# A nanobody against the helical face of Doc toxin

A helical surface that mixes exposed hydrocarbon with charged groups poses a chemical problem: a binder must cover the greasy parts without stranding the charges away from water. The target here was such a case, the Death on curing protein (Doc toxin) from a hydrothermal vent metagenome, or possibly one domain of it. All structures and binding effects described here were predicted by computation, and none was measured.

Target: MKKYIVEILDNAIVEIENITDYIAEDSVTNALNWYEDITEKIRSLDSMPERCPIADENPYFDFEVHCLLVSDYRVLYRINGNKVEILHIKHPRMNR

Starting nanobody: EVQLVESGGGLVQAGGSLRLSCVASGITISRHLMAWYRQPPGNERDWVATILGRLTKYADSVKGRFTVSRDNAKNTLYLQMNSLEPEDTATYYCWDLLNGIWGQGTLVTVSS

Numbering runs sequentially along each chain and follows no antibody scheme. At the start, the binder's L33, L52, L55 and L97 covered a stretch of target comprising A24, V28, L32, Y35, E36 and T39. Binder R31 and K57 formed salt bridges with target E17 and E36, respectively. Each trial altered the incumbent, the best design so far, and was compared with it. Changes always name binder residues.

## CDR3 and the helix carrying Y35

Trial 1 altered the binder by R54->S + N99->H. R54 in CDR2 had no lasting contact, and N99 in CDR3 only grazed target R43. The predicted grip loosened. H99 made a backbone hydrogen bond to R43 and S54 stayed free, but binder K57 lost target L32 and its salt bridge with E36. Those losses may have outweighed the new bond.

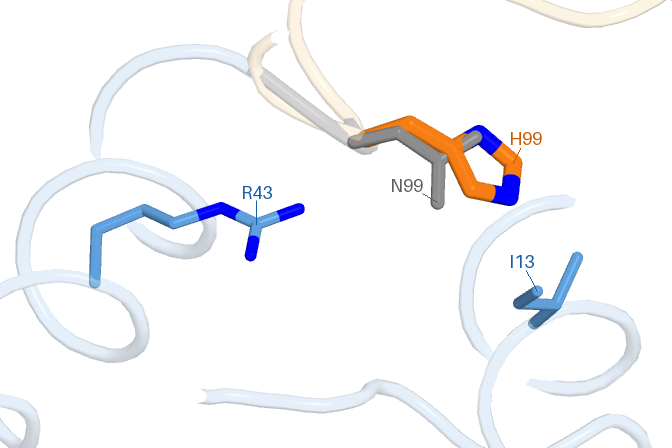
N99->H near target I13 and R43, with the old binder laid onto the new pose, the old side chain gray, the new one orange and target residues blue. Each close-up shows one of several predicted models, with close polar atoms joined by dashes; the text goes by what most predictions agree on, which may be fewer bonds.

Trial 2 made L97->Q in CDR3, where leucine had rested against target Y35, E36 and T39. This seemed to enhance predicted affinity, and the variant became the incumbent. Glutamine still lay against Y35 and E36 while hydrogen bonding to T39 and the E36 backbone. Its own backbone bonded to R43, as binder L98 lost that bond. The amide probably satisfied polar groups that leucine could only cover.

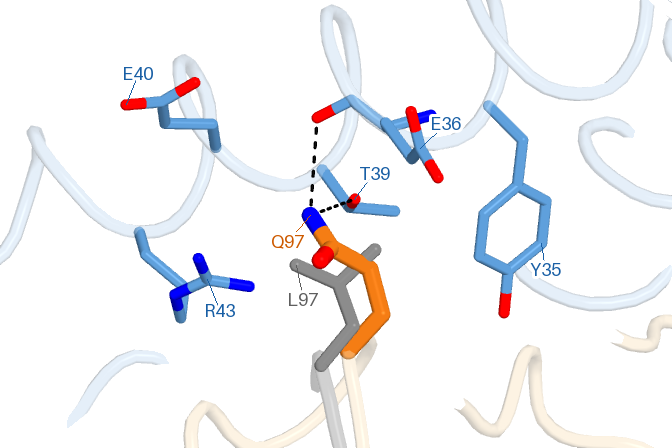
L97->Q with target Y35, E36, T39, E40 and R43.

Trial 3 combined L33->Q + G100->A. L33 in CDR1 lay against target Y35 and E36, while G100 in CDR3 skimmed R43. The variant was expected to bind less tightly. Q33 kept both neighbors and added a hydrogen bond to E36, and A100 settled against R43. These contacts did not explain the loss, though burying an amide or restricting a glycine backbone can be costly.

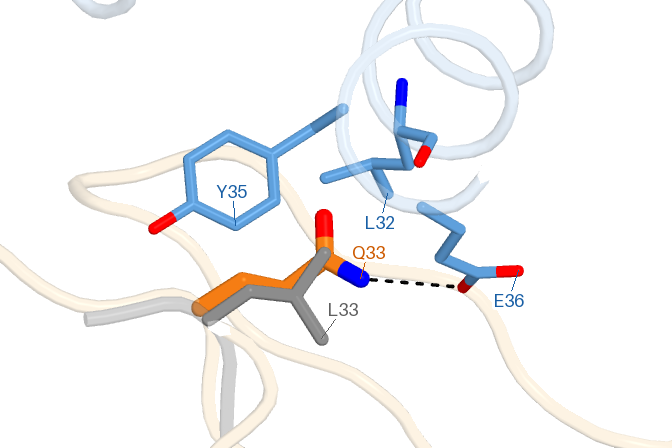
L33->Q with target L32, Y35 and E36.

Trial 4 paired L55->P + Q97->V. L55 in CDR2 covered target A24, V28 and L32, and Q97 held its new hydrogen bonds. My read of the prediction was a large loss in affinity. The binder adopted a different pose, with P55 detached and V97 only brushing R43. A hydrophobic anchor and a polar one vanished together, so neither could take the blame alone.

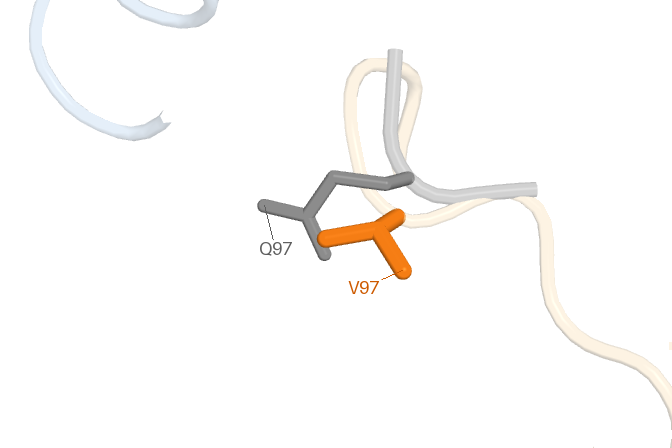
Q97->V, with the old binder laid onto the new pose.

Trial 5 introduced L33->Y + T50->V, replacing the leucine against target Y35 and E36 and a CDR2 threonine that lightly met L32 and E36. For this target, the pair was computed to be strongly unfavorable. Y33 contacted L32 and Y35 but not E36, and V50 just reached L32. Binder K57 lost its bonds to N33 and E36, although R31 and L98 gained contacts. The larger ring may have crowded the interface.

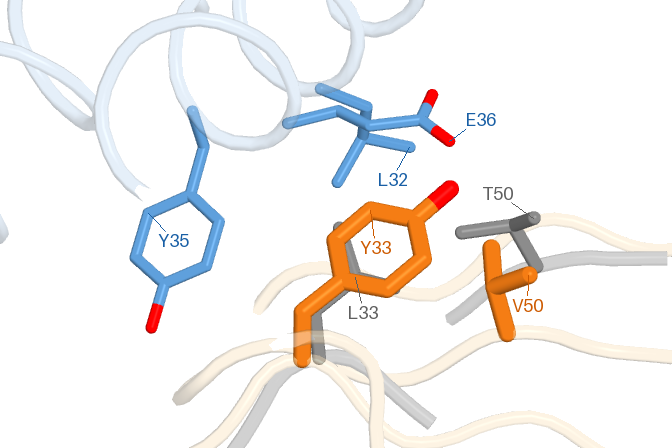
L33->Y + T50->V with target L32, Y35 and E36.

## The strand edge beside I8

Trial 6 altered the binder by L98->Y, at a CDR3 position touching target I8 and T39. The modelled grip stayed about as it was. Tyrosine kept those partners and restored the backbone bond to R43. Binder R31 and L33 gained contacts while K57 lost its bonds to N33 and E36, so the gains and losses may have cancelled.

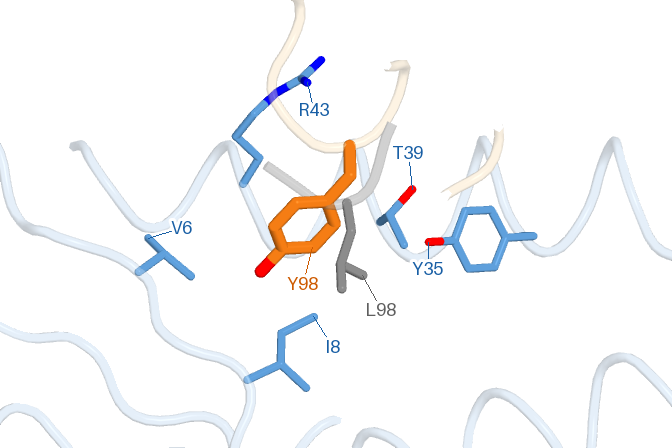
L98->Y with target V6, I8, Y35, T39 and R43.

Trial 7 made H32->R + L98->W. H32 in CDR1 only grazed target Y35, and L98 still sat against I8 and T39. The pair seemed to raise predicted affinity, and both changes entered the incumbent. R32 remained marginal, whereas W98 spread across V6, I8, T39, I42 and R43, with a backbone bond to R43. Binder R31 gained I13, Q97 slipped off Y35, and K57 traded its N33 and E36 bonds for contact with T29. The broad indole was the likelier contributor, although it was never tested alone.

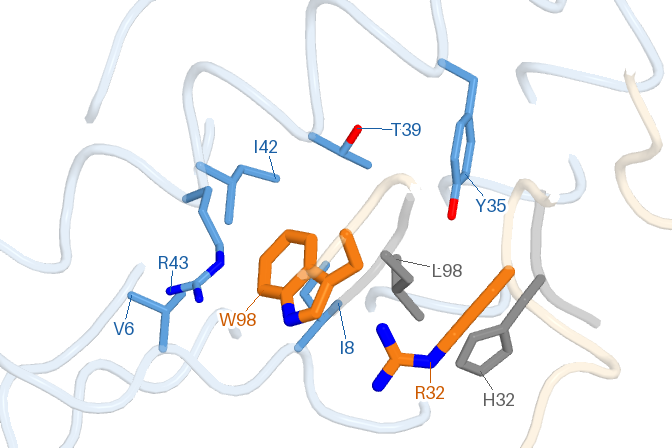
H32->R + L98->W with target V6, I8, Y35, T39, I42 and R43.

## CDR1 and CDR2 across E17 and L32

Trial 8 tested R54->S alone, removing an arginine with no steady partner. The binder was expected to hold about as tightly as before. Serine found no partner either. This hinted that N99->H had caused the loss in trial 1, though the background had since changed.

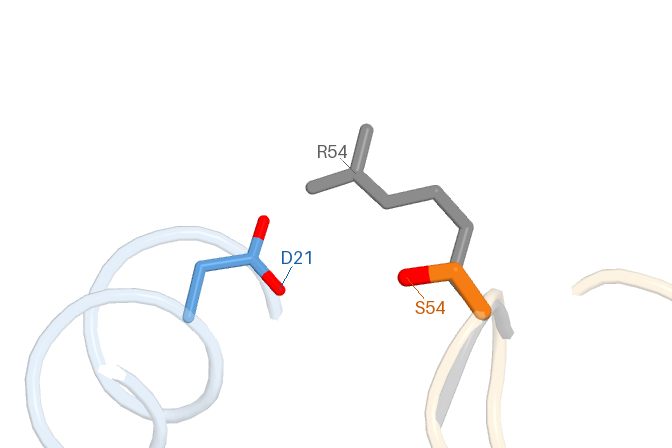
R54->S with target D21.

Trial 9 combined L33->E + K57->T. L33 contacted target Y35 and E36, and K57 in CDR2 lay along T29 and L32. I read the result as a probable large loss in affinity. No reliable pose emerged, so new contacts could not be assigned. A carboxylate beside target E36 could plausibly have been repelled, but the two changes were not separated.

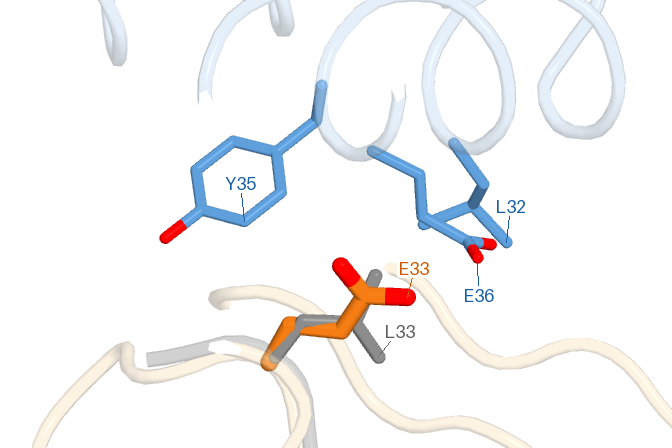
L33->E, laid onto the earlier design's pose, with target L32, Y35 and E36.

Trial 10 made R31->Y + L33->F in CDR1. R31 touched target I13 and paired with E17, while L33 met Y35 and E36. The prediction was strongly unfavorable. Y31 lay against E17 and Y35, and F33 against L32, Y35 and E36. Ring contacts apparently could not replace the salt bridge, or the added bulk fitted poorly.

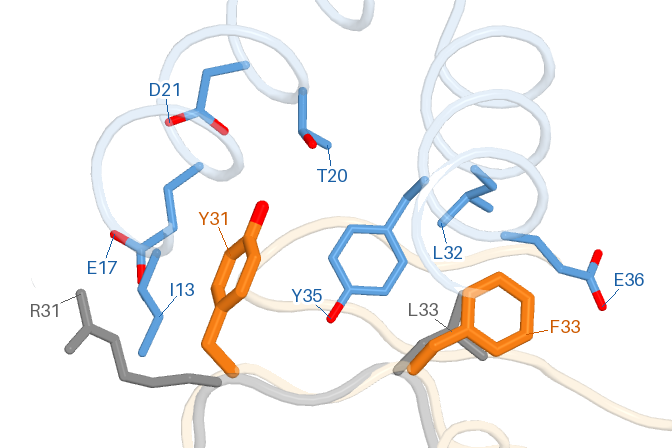
R31->Y + L33->F with target I13, E17, T20, D21, L32, Y35 and E36.

Trial 11 altered the binder by K57->E, reversing the charge beside target T29 and L32. Its predicted grip was essentially unchanged. Glutamate retained L32 and hydrogen bonded to T29. Positive charge therefore seemed dispensable here, in an incumbent that already lacked the bridge to E36.

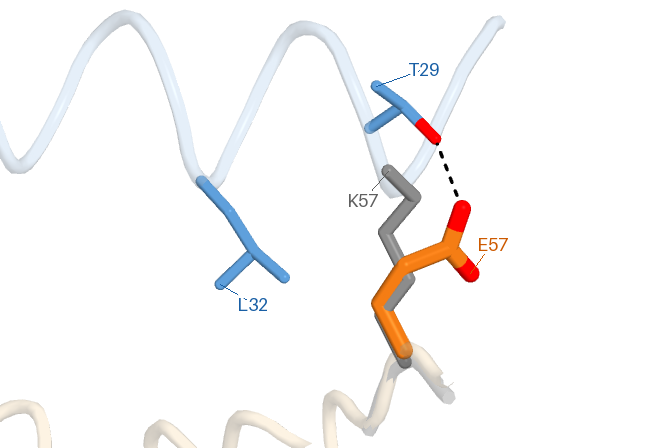
K57->E with target T29 and L32.

Trial 12 made R31->K, keeping the charge at the position that engaged target I13 and E17. This seemed to diminish predicted affinity. Lysine lost both partners and merely brushed Y35, while binder K57 left T29 and regained N33 and E36. Charge alone was apparently insufficient, and arginine's reach and flat guanidinium group probably mattered.

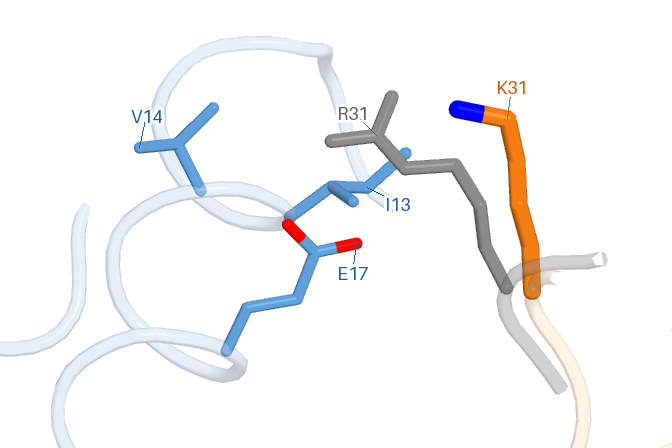
R31->K with target I13, V14 and E17.

Trial 13 paired L52->E + R54->L in CDR2. L52 covered target L32 and Y35, and R54 was still unengaged. The variant was expected to bind far less tightly. It yielded no trustworthy pose. Since position 54 had tolerated serine, a charge forced onto the hydrophobic patch was the likelier cause.

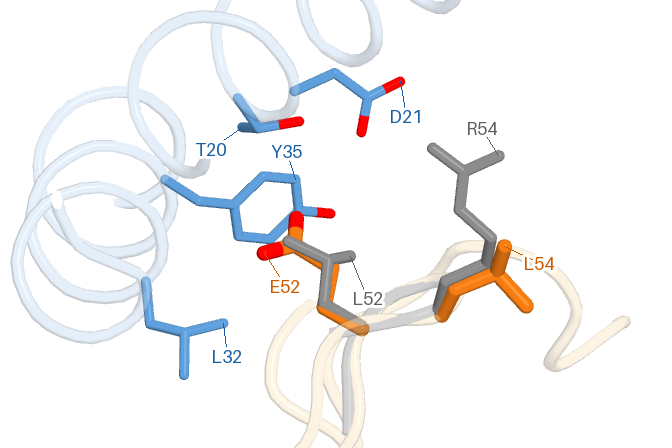
L52->E + R54->L, laid onto the earlier design's pose, with target T20, D21, L32 and Y35.

## The central contacts at T39 and Y35

Trial 14 made Q97->M, replacing the side chain that hydrogen bonded to target T39. My read was that affinity probably fell sharply in the model. Methionine touched E36 and T39 without that bond, binder R31 lost I13, and K57 regained N33 and E36. As leucine had also done worse here, the polar amide seemed to matter more than filling space.

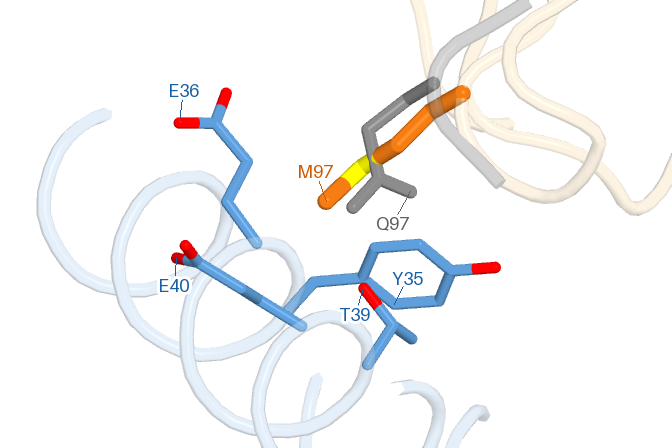
Q97->M with target Y35, E36, T39 and E40.

Trial 15 shortened the contact with target L32 and Y35 through L52->V. The computed effect was unfavorable. Valine kept Y35 but lost L32, suggesting that leucine's extra length was needed to span both.

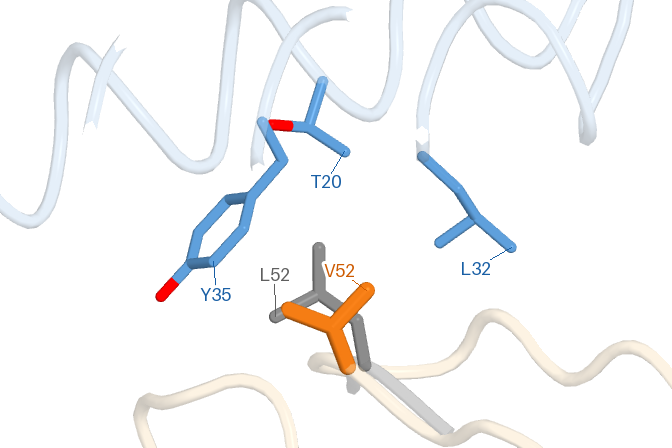
L52->V with target T20, L32 and Y35.

Trial 16 altered the binder by L52->Y + R54->S, again replacing the leucine over target L32 and Y35 and the free arginine. The modelled grip loosened greatly. Y52 kept both partners and added T20, while S54 stayed free. Binder R31 lost I13, T50 lost L32 and K57 swapped T29 for N33 and E36, though Q97 regained Y35. Because R54->S alone had been neutral, tyrosine was implicated, perhaps as too bulky for its neighbors.

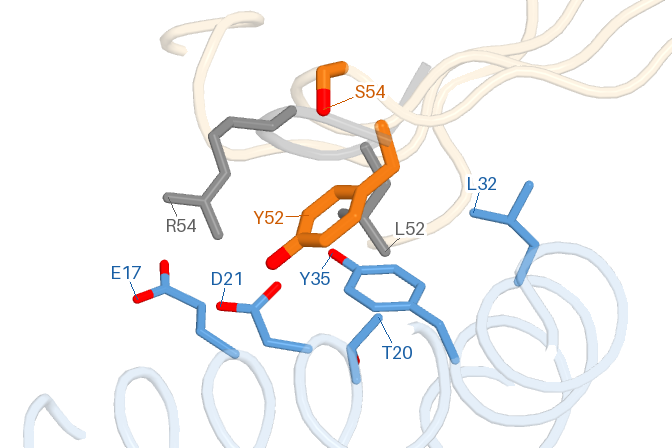
L52->Y + R54->S with target E17, T20, D21, L32 and Y35.

## Loop positions at the rim

Trial 17 made N99->S, where asparagine only skimmed target R43. This seemed to leave predicted affinity intact. Serine made a similarly faint contact, suggesting that either small polar residue would serve.

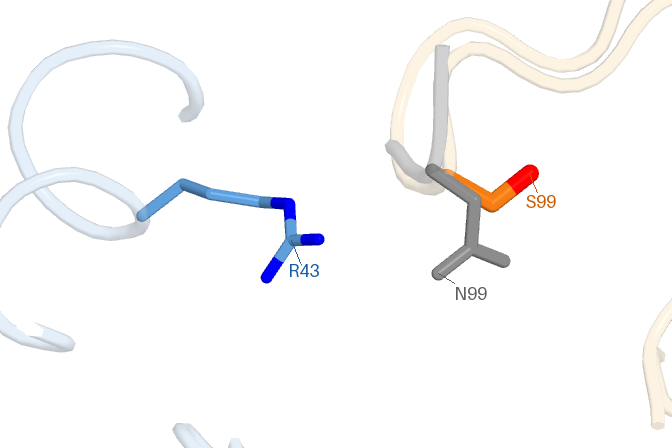
N99->S with target R43.

Trial 18 combined G53->R + T56->I in CDR2. G53 had no lasting contact, and T56 grazed target V28. The variant was expected to bind more tightly and became the incumbent. R53 lay along E17, hydrogen bonded to its backbone and formed salt bridges with E17 and D21. Binder R54 now paired with D21 too, while R31 lost I13 and K57 lost L32. I56 remained peripheral, so charge pairing was the probable explanation, although neither change was isolated.

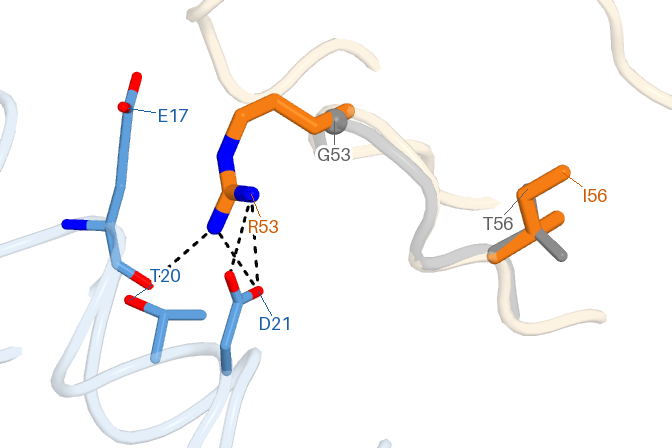
G53->R + T56->I with target E17, T20 and D21.

## What this surface asks of a binder

The best design carried H32->R + G53->R + T56->I + L97->Q + L98->W. It was predicted to bind far better than the starting nanobody, with a confidently modelled interface.

Final nanobody: EVQLVESGGGLVQAGGSLRLSCVASGITISRRLMAWYRQPPGNERDWVATILRRLIKYADSVKGRFTVSRDNAKNTLYLQMNSLEPEDTATYYCWDQWNGIWGQGTLVTVSS

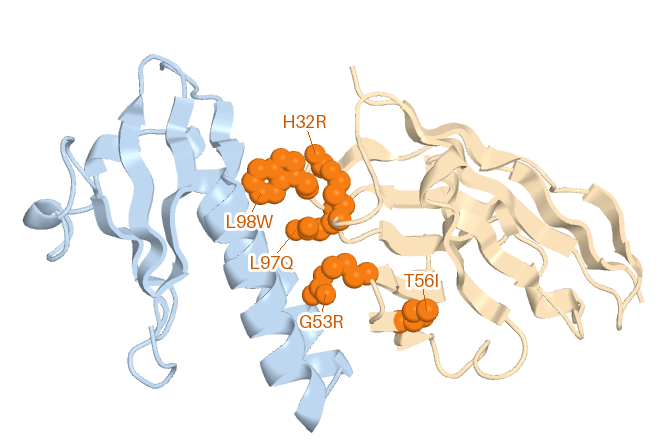
The whole final complex, with the target pale blue, the binder pale orange and side chains differing from the start as orange spheres.

The predictions favored a leucine center with distinct chemistry on either side. Binder L33 and L52 covered the target around L32, Y35 and E36, and L55 extended the cover to A24 and V28. On one side, the acidic E17 and D21 suited arginines at binder positions 31 and 53, with R54 joining in the final design. On the other, T39 favored the amide of binder Q97, and the patch around V6, I8 and I42 accommodated the broad ring of W98. Position 57 tolerated charge reversal, and position 99 accepted serine.

The predictions argued against lysine at binder position 31, hydrophobic residues at 97, and shorter, aromatic or acidic residues at 52. Every replacement of L33 or L55 also fared worse, though always alongside another change, so keeping those leucines was the cautious choice.